User: The target is a DinB-like domain-containing protein from Deinococcus, possibly just one domain of it: MTPRISELCALLQEANFDPWESVSSVLHLTGPRAERLKAHILETKQNDWKLIGSVVQVPLPPADLASMLEYELQVLRNLEDSSLDLPLQYCDREMTVAGMIRLSARHSVWHAGQMALKHLD

The starting binder is an antibody Fv: VH: QVQLVQSGAEVKKPGASVKVSCKASGYTFTYYYLNWVRQATGQGLEWMGGMNPKTGKTGYAQKFQGRVTMTTNTAISTAYMELSSLRSEDTAVYYCVRGYLYGPGGSSSNDSSPWGQGTLVTVSS VL: QSVLTQPPSASGTPGQRVTISCSGSSSNIGSYYVSWYQQLPGTAPKLLIYSDDDRPSGVPDRFSGSKSGTSASLAIGGLQSEDEADYYCAAADGNEDKSVVFGGGTRLTVL

Co-folded model of the target and the binder:
């Protein structure tokens, strides 16, 4: 595993599975708002990896959020370093596969924070 | 702007070898996996193998294992496919294909297909 | 034989909708995205559909892809004479690392 893959794996491990302020730290929350935010995180990650899948050969993403968090790490560990620089068109912006992975992680943690805030009180 | 330009047609005898070249332009050569696909006259497409130009790592279809060698010269953005011990059933058009077998292969809507134009190899006595 | 199974031929009249099936297994279509290629006579194949149902720029929206389980389908609506070509599905196959498998091809005739 190259240093770049290892660094991205560490980022993604933290975003998905850290005991604090990760996506997994809010998976247990229930209710209509929590379920909508989890569905949104899942759908966004599925779309992100579909876009990555247009330039890198990757397996289909799973249909549930808990499995999706594991899928991202398994696939990332097996990526070739050169894949990280492949260009993607995201909306009207060009970015790299690595940039897409970082954005997906930030986006999911941002929504995890939204879920956590409503349940802290 | 993406182009894959292949070497010209070849006529070979059974038992010989052929080496087909594929020169890439319009993109960063080492960023994309390269595939080789062949098509016998009136037949379907057959994947032969592929290669990562940055690392030189190859993956060959089991049918061609031991007869095919895929290499690159990154200084001139060129890939090569060599097929040895040729038989009459190896008569086909051979294509190089950029690793976008799963996608359009570029950041621009004006990008062309990531396939080379094809190289006819005829194996006859 | 091809790993992915397609009907060897299909036909339709101008304006009709035609579908072309592609049958695989859990190791390929069931686990990986499907692409579709159009091959006009005497030319290299052209990417028509990728990621199961996405179109490259320049491909008309009357071409659409879909997938269910281990089967994929290409639909061509508003059939035109220029659609007469050979059509191939393709996917990765997890049984052979980094491999690509193709369907046997479907020759579409526009009557």
């Amino acid at each position: 595993m190259t240093p770049r893959i290892s660094e991205l794996c560490a980022l993604l491990q933290e975003a998905n599975f850290d005991p604090w302020e990760s996506v997994s730290s809010v998976l247990h929350l229930t209710g209509p708002r929590a379920e909508r935010l989890k569905a949104h995180i899942l759908e966004t990650k599925q779309n992100d990896w579909k876009l990555i899948g247009s330039v890198v050969q990757v397996p289909l993403p799973p249909a549930d959020l808990a499995s999706m968090l594991e899928y991202e790490l398994q696939v990332l560990r097996n990526l070739e370093d050169s894949s990280l620089d492949l260009p993607l068109q995201y909306c009207d912006r060009e970015m790299t596969v690595a940039g897409m992975i970082r954005l997906s992680a930030r986006h999911s943690v941002w929504h995890a924070g939204q879920m956590a805030l409503k349940h802290l009180d | 702007q993406v182009q894959l330009v292949q070497s010209g047609a070849e006529v070979k005898k059974p038992g010989a070898s052929v080496k087909v070249s594929c020169k890439a332009s319009g993109y960063t050569f080492t960023y994309y996996y390269l595939n080789w696909v062949r098509q016998a006259t009136g037949q379907g497409l057959e994947w032969m193998g592929g290669m990562n130009p940055k690392t030189g790592k190859t993956g060959y279809a089991q049918k061609f294992q031991g007869r095919v060698t895929m290499t690159t010269n990154t200084a001139i953005s060129t890939a090569y496919m060599e097929l040895s011990s040729l038989r009459s059933e190896d008569t086909a058009v051979y294509y190089c294909v950029r690793g976008y077998l799963y996608g359009p292969g570029g950041s621009s809507s004006n990008d062309s297909s990531p396939w080379g134009q094809g190289t006819l190899v005829t194996v006859s006595s | 034989q091809s790993v992915l199974t397609q009907p060897p031929s299909a036909s339709g009249t101008p304006g009709q909708r035609v579908t072309i099936s592609c049958s695989g297994s859990s190791s390929n279509i069931g686990s990986y995205y499907v692409s579709w290629y159009q091959q006009l006579p005497g030319t290299a194949p052209k990417l028509l559909i990728y990621s199961d149902d996405d179109r490259p720029s320049g491909v008309p929206d009357r071409f659409s892809g879909s997938k269910s389980g281990t089967s994929a389908s290409l639909a061509i609506g508003g059939l035109q004479s220029e659609d007469e070509a050979d059509y191939y599905c393709a996917a990765a196959d997890g049984n052979e690392d980094k491999s690509v498998v193709f369907g046997g091809g479907t020759r579409l005739t526009v009557l």

Where do they meet?

Reply: Mainly along a target helix bearing K50, S54 and V55, and the loop after it. Light D53 and D54 form salt bridges with target K50, light Y32 and Y33 lie against the loop, and heavy Y100 and Y102 cover target V55 to Q57. Heavy N52 and light K98 reach target E80 in another loop. Numbering is sequential along each chain. All structures here are models, and the effects on binding are estimates that no experiment has tested.

User: What does heavy Y33H do?

Reply: It is predicted to be advantageous. The CDR-H1 tyrosine has no stable target contact, whereas histidine hydrogen-bonds to target E80, probably because its smaller ring places a donor near the carboxylate. Light K98 loses its salt bridge to that glutamate, but this mutant becomes the current lead.

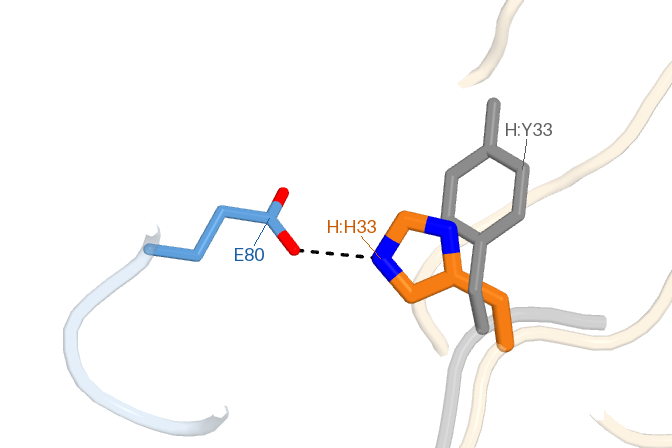
Heavy Y33H beside target E80, with the old side chain gray, the new one orange and target residues blue. Throughout, dashed lines are the polar contacts of just the one model drawn; only those that persist from model to model count as bonds in the text.

User: And light Y33Q?

Reply: This is predicted to be severely damaging. The CDR-L1 tyrosine rests on target K50 and L60, and with glutamine the binder cannot be placed reliably. A broad ring plausibly covers the hydrocarbon parts of those side chains better than a flexible amide can.

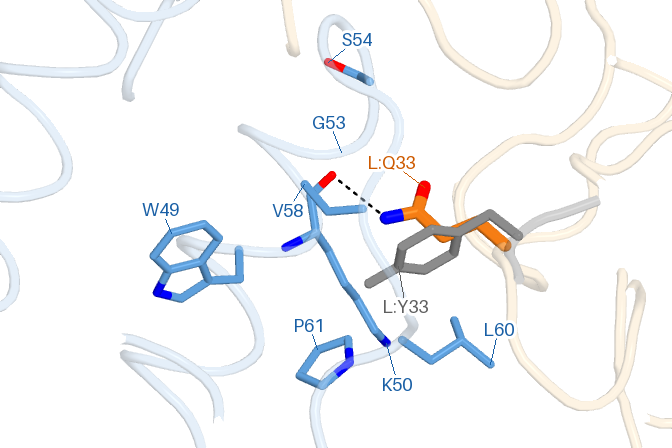
Light Y33Q with target K50, L60 and their neighbors.

User: What about heavy Y102V?

Reply: It is predicted to be tolerated, without displacing the current lead. This CDR-H3 position loses its contact with target Q57, while heavy P104 settles against target S54, perhaps compensating.

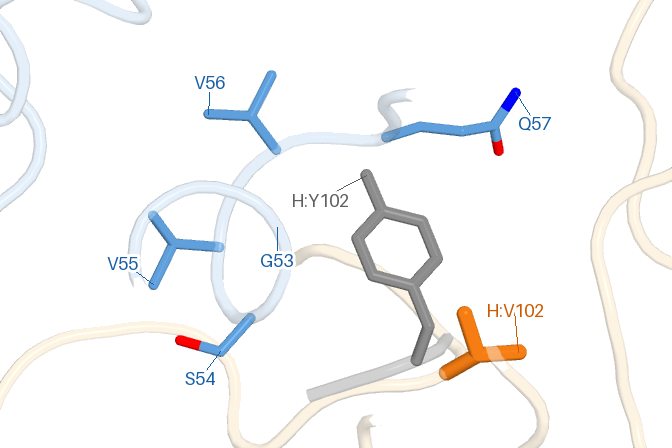
Heavy Y102V with target G53 through Q57.

User: How does heavy S108E + light Y33N fare?

Reply: The mutant is predicted to bind far worse. Beforehand, heavy S108 only grazes target Q89, while light Y33 covers target K50 and L60. Afterward, no dependable arrangement emerges. Losing the ring is the likelier cause, given light Y33Q, but the pair does not separate the two effects.

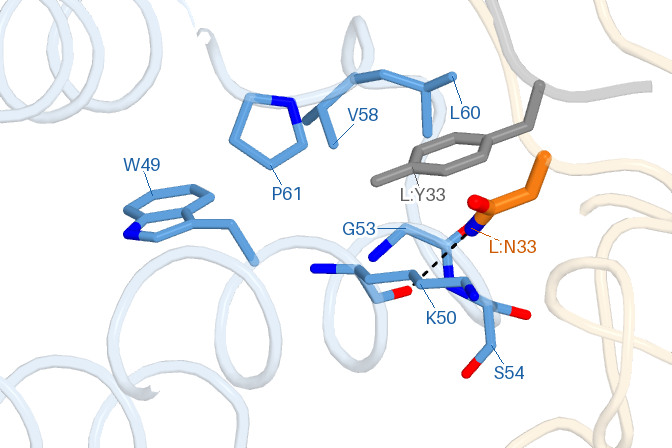
Light Y33N with target K50, L60 and surrounding residues.

User: What happens with light S51T?

Reply: It is computed to be favorable and joins heavy Y33H in the current lead. The CDR-L2 serine touches target K50, and threonine reaches target S54 as well. Its extra methyl group may fill a little space against the helix without sacrificing the hydroxyl.

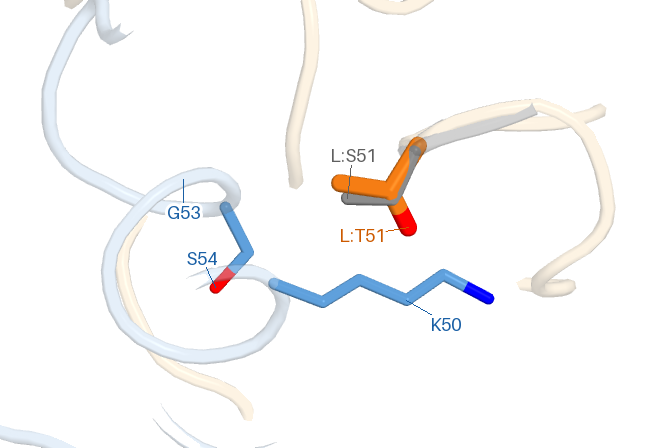
Light S51T with target K50, G53 and S54.

User: And heavy Y100V + heavy G103T?

Reply: Together they are computed to be unfavorable. Heavy Y100 lies against target V56 and Q57, but valine only brushes Q57. Heavy position 103 goes from skimming target S54 to skimming S54 and V55, and light Y33 gains contact with target P61. Neither substitution can be blamed individually.

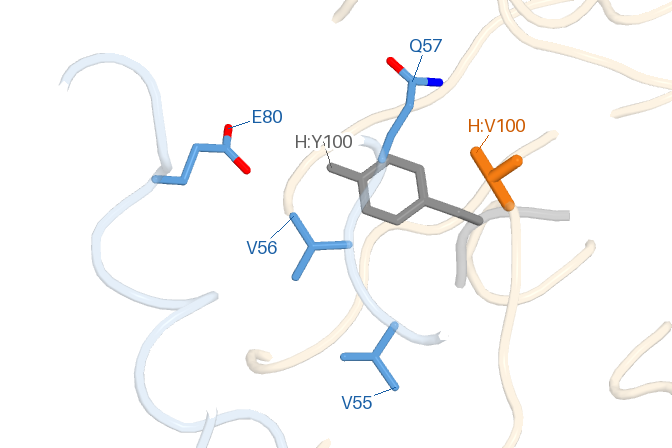
Heavy Y100V with target V55, V56, Q57 and E80.

User: What does light Y32Q do?

Reply: It is predicted to be damaging. The tyrosine sits on target V58 and P59, whereas glutamine makes only glancing contacts from target Q57 to L60. The nonpolar valine and proline probably suit an aromatic face better than an amide.

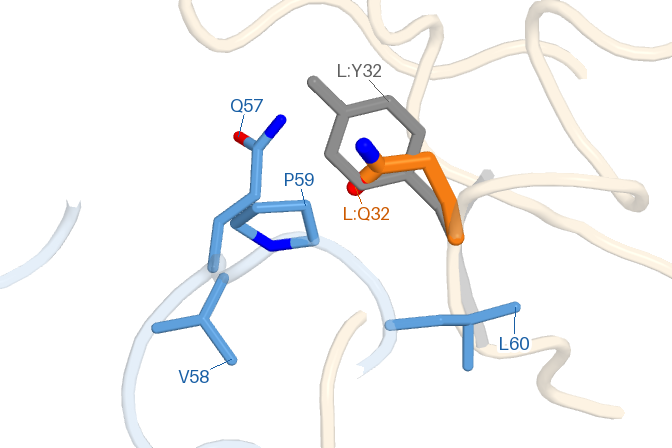
Light Y32Q with target Q57 through L60.

User: How about light D53N?

Reply: Predicted binding is essentially unchanged, so the current lead keeps aspartate. The salt bridge to target K50 becomes a hydrogen bond, suggesting that a neutral acceptor suffices, at least with light D54 still supplying a charge.

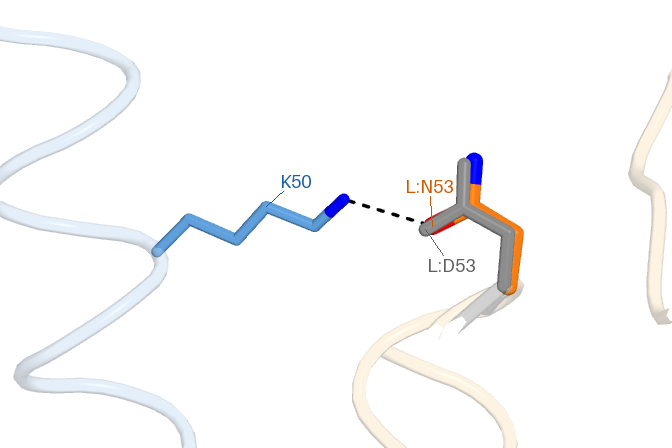
Light D53N with target K50.

User: And light S31A + light G94N?

Reply: The pair is predicted to be tolerated but is not carried forward. Light position 31 hydrogen-bonds to target L60 backbone to backbone, which alanine does too. Light position 94, in CDR-L3, has no persistent target contact with either residue.

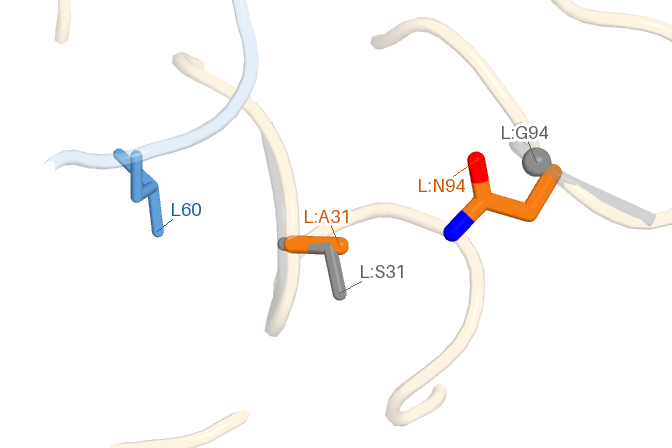
Light S31A + light G94N with target L60.

User: What comes of heavy Y31R + heavy Y102Q?

Reply: This mutant is predicted to bind better and becomes the current lead. Heavy position 31 shifts its packing from target D85 to P87, with no salt bridge evident, and heavy position 102 lets go of target Q57. Elsewhere, heavy N52 gains a hydrogen bond to target S82, and heavy Y100 and P104 both meet target S54. The benefit may lie in this resettling, and cannot be assigned to either substitution alone.

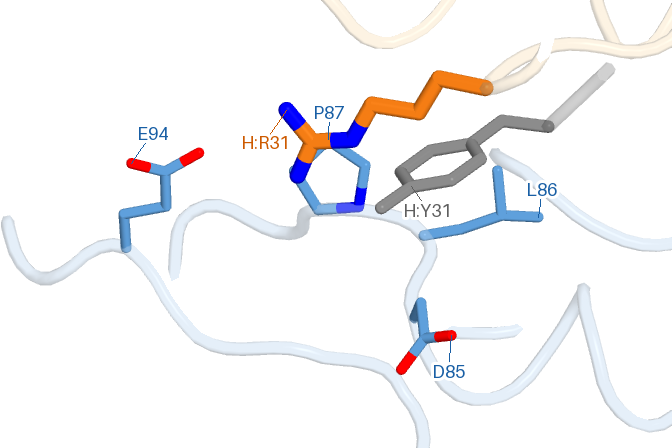
Heavy Y31R with target D85, L86, P87 and E94.

User: What about heavy Y100F?

Reply: It is computed to be unfavorable. Tyrosine spans target S54 to Q57, while phenylalanine holds no lasting contact. Heavy P104 also leaves target S54, and light Y33 leaves target P61. The hydroxyl may help seat the ring.

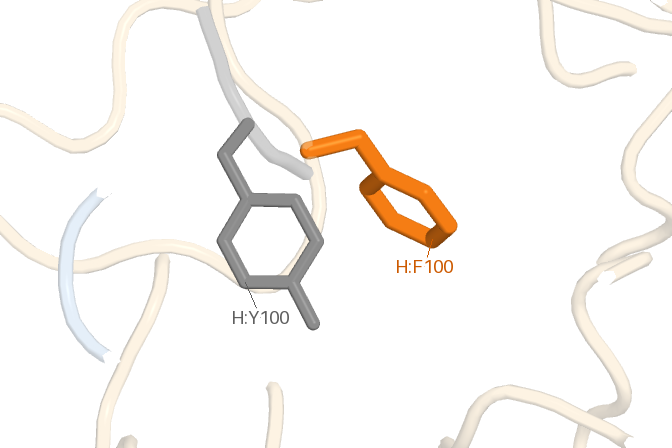
Heavy Y100F, with the old binder superimposed on the new pose.

User: And heavy H33N?

Reply: The substitution is computed to be neutral, and histidine stays. Its hydrogen bond to target E80 gives way to a faint contact, so that bond alone may not explain the earlier gain from replacing tyrosine. Smaller size could matter too.

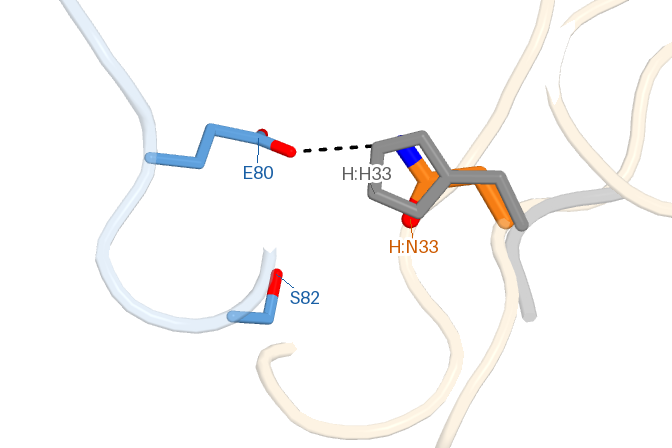
Heavy H33N with target E80 and S82.

User: How does heavy N52L fare?

Reply: It is predicted to bind worse. Leucine's side chain cannot make this CDR-H2 asparagine's hydrogen bond to target S82 and scarcely reaches it. Heavy H33 trades its bond to target E80 for packing against target L86, and heavy P104 and light Y33 lose target S54 and P61, respectively. A new salt bridge from heavy K54 to target D85 and contact between light K98 and target Q57 apparently do not compensate.

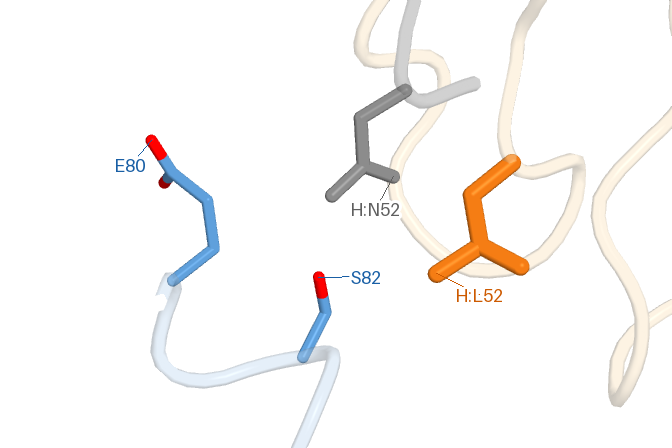
Heavy N52L with target E80 and S82.

User: What about heavy Y32I + light Y33L?

Reply: The combination is computed to be strongly unfavorable. Heavy position 32 goes from grazing target L86 and P87 to grazing only L86. Light L33 keeps target K50 and L60 but exchanges P61 for G53. Light T51 gains a backbone hydrogen bond with target K50, yet heavy H33 loses its bond to target E80, and heavy Y100 and P104 come off target S54. The missing light-chain ring is again a suspect, though not isolated here.

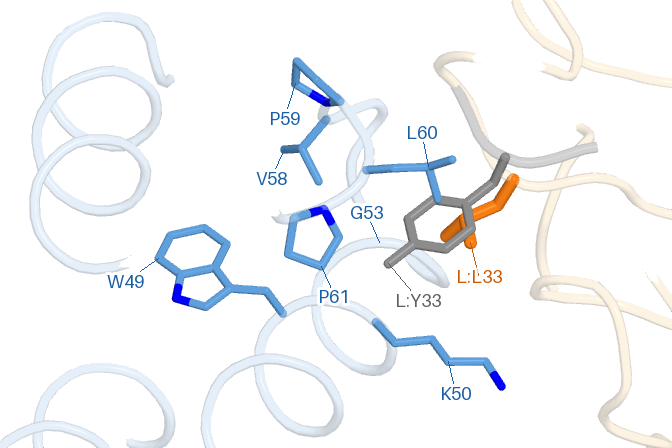
Light Y33L with target residues including K50, G53, L60 and P61.

User: And heavy Y100Q?

Reply: It is predicted to be damaging. Glutamine retains the tyrosine's packing against target V55, V56 and Q57 but misses S54. That small difference may not be the whole explanation.

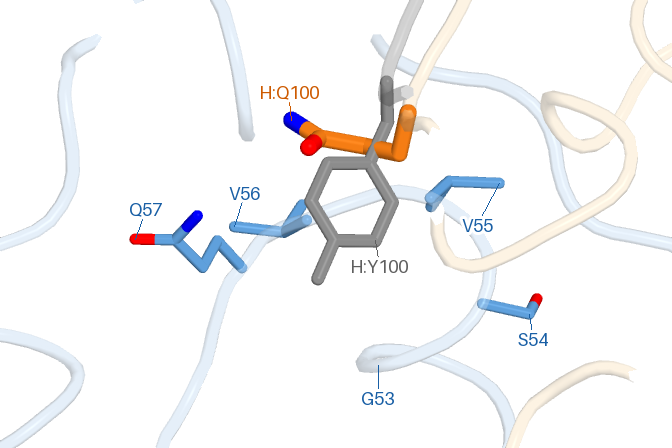
Heavy Y100Q with target G53 through Q57.

User: What does heavy Y100I do?

Reply: It is predicted to be tolerated, although the current lead keeps tyrosine. Isoleucine merely brushes target Q57, and packing is lost between heavy P104 and target S54, light Y33 and target P61, and light A92 and target Q57. However, heavy Q102 now rests on target V55 and hydrogen-bonds to its backbone, while heavy G103 bonds backbone to backbone with target S54. This alternative CDR-H3 grip may offset the losses.

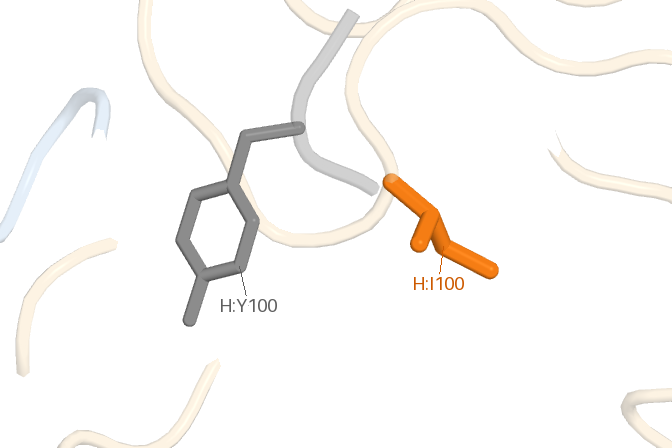
Heavy Y100I, with the old binder overlaid on the new pose.

User: And heavy R31I?

Reply: Computed binding is about the same, so arginine remains. Packing moves from target P87 to D85 and L86. Heavy Y100 leaves target S54 and V55 and hydrogen-bonds to target E80, while heavy G103 and G106 gain backbone bonds with target S54 and P87, respectively. A positive charge seems unnecessary here.

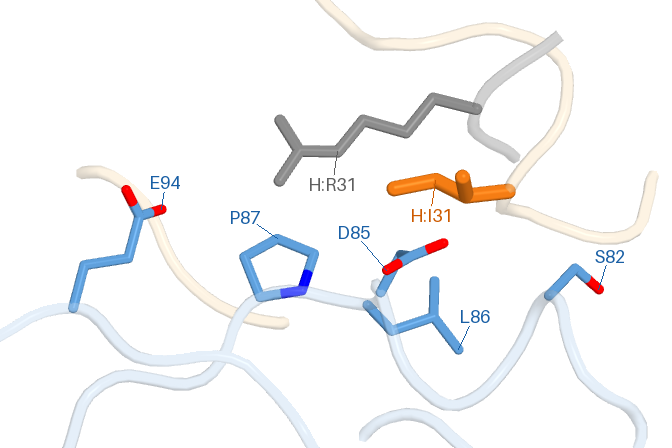
Heavy R31I with target S82, D85, L86, P87 and E94.

User: Which design is best overall?

Reply: The one carrying heavy Y31R + heavy Y33H + heavy Y102Q + light S51T. It has a confidently modeled interface and is predicted to bind far better than the starting Fv: VH: QVQLVQSGAEVKKPGASVKVSCKASGYTFTRYHLNWVRQATGQGLEWMGGMNPKTGKTGYAQKFQGRVTMTTNTAISTAYMELSSLRSEDTAVYYCVRGYLQGPGGSSSNDSSPWGQGTLVTVSS VL: QSVLTQPPSASGTPGQRVTISCSGSSSNIGSYYVSWYQQLPGTAPKLLIYTDDDRPSGVPDRFSGSKSGTSASLAIGGLQSEDEADYYCAAADGNEDKSVVFGGGTRLTVL

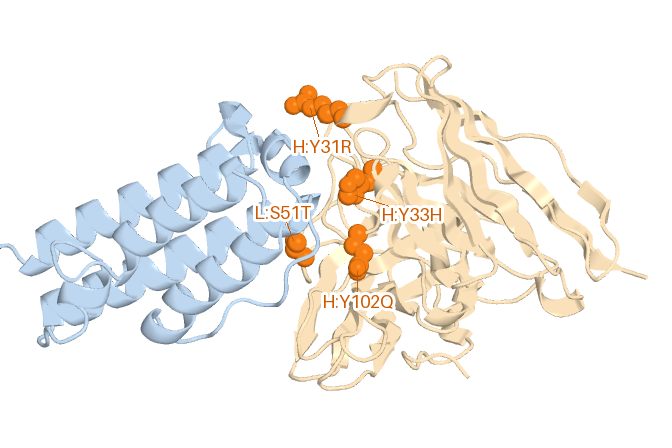
The final complex, with the target pale blue, the binder pale orange and side chains that differ from the start as orange spheres.

User: What does this target want from a binder?

Reply: The predictions favor tyrosines at light 32 and 33, covering target K50 and the V58 to P61 loop. Beside the target helix, they favor threonine at light 51, with light D53 and D54 pairing with target K50, though asparagine also serves at light 53. Light 31 works through its backbone and accepts alanine.

On the heavy chain, they favor compact polar residues near target E80 and S82: histidine or asparagine at 33, and asparagine at 52. Heavy 31 accepts arginine or isoleucine, and heavy 102 needs no ring. Heavy 100 suits tyrosine across target S54 to Q57, or isoleucine with rearranged contacts, so no simple rule of size or aromaticity applies.

The predictions argue against phenylalanine or glutamine at heavy 100, leucine at heavy 52, glutamine at light 32 and, most strongly, giving up the tyrosine at light 33.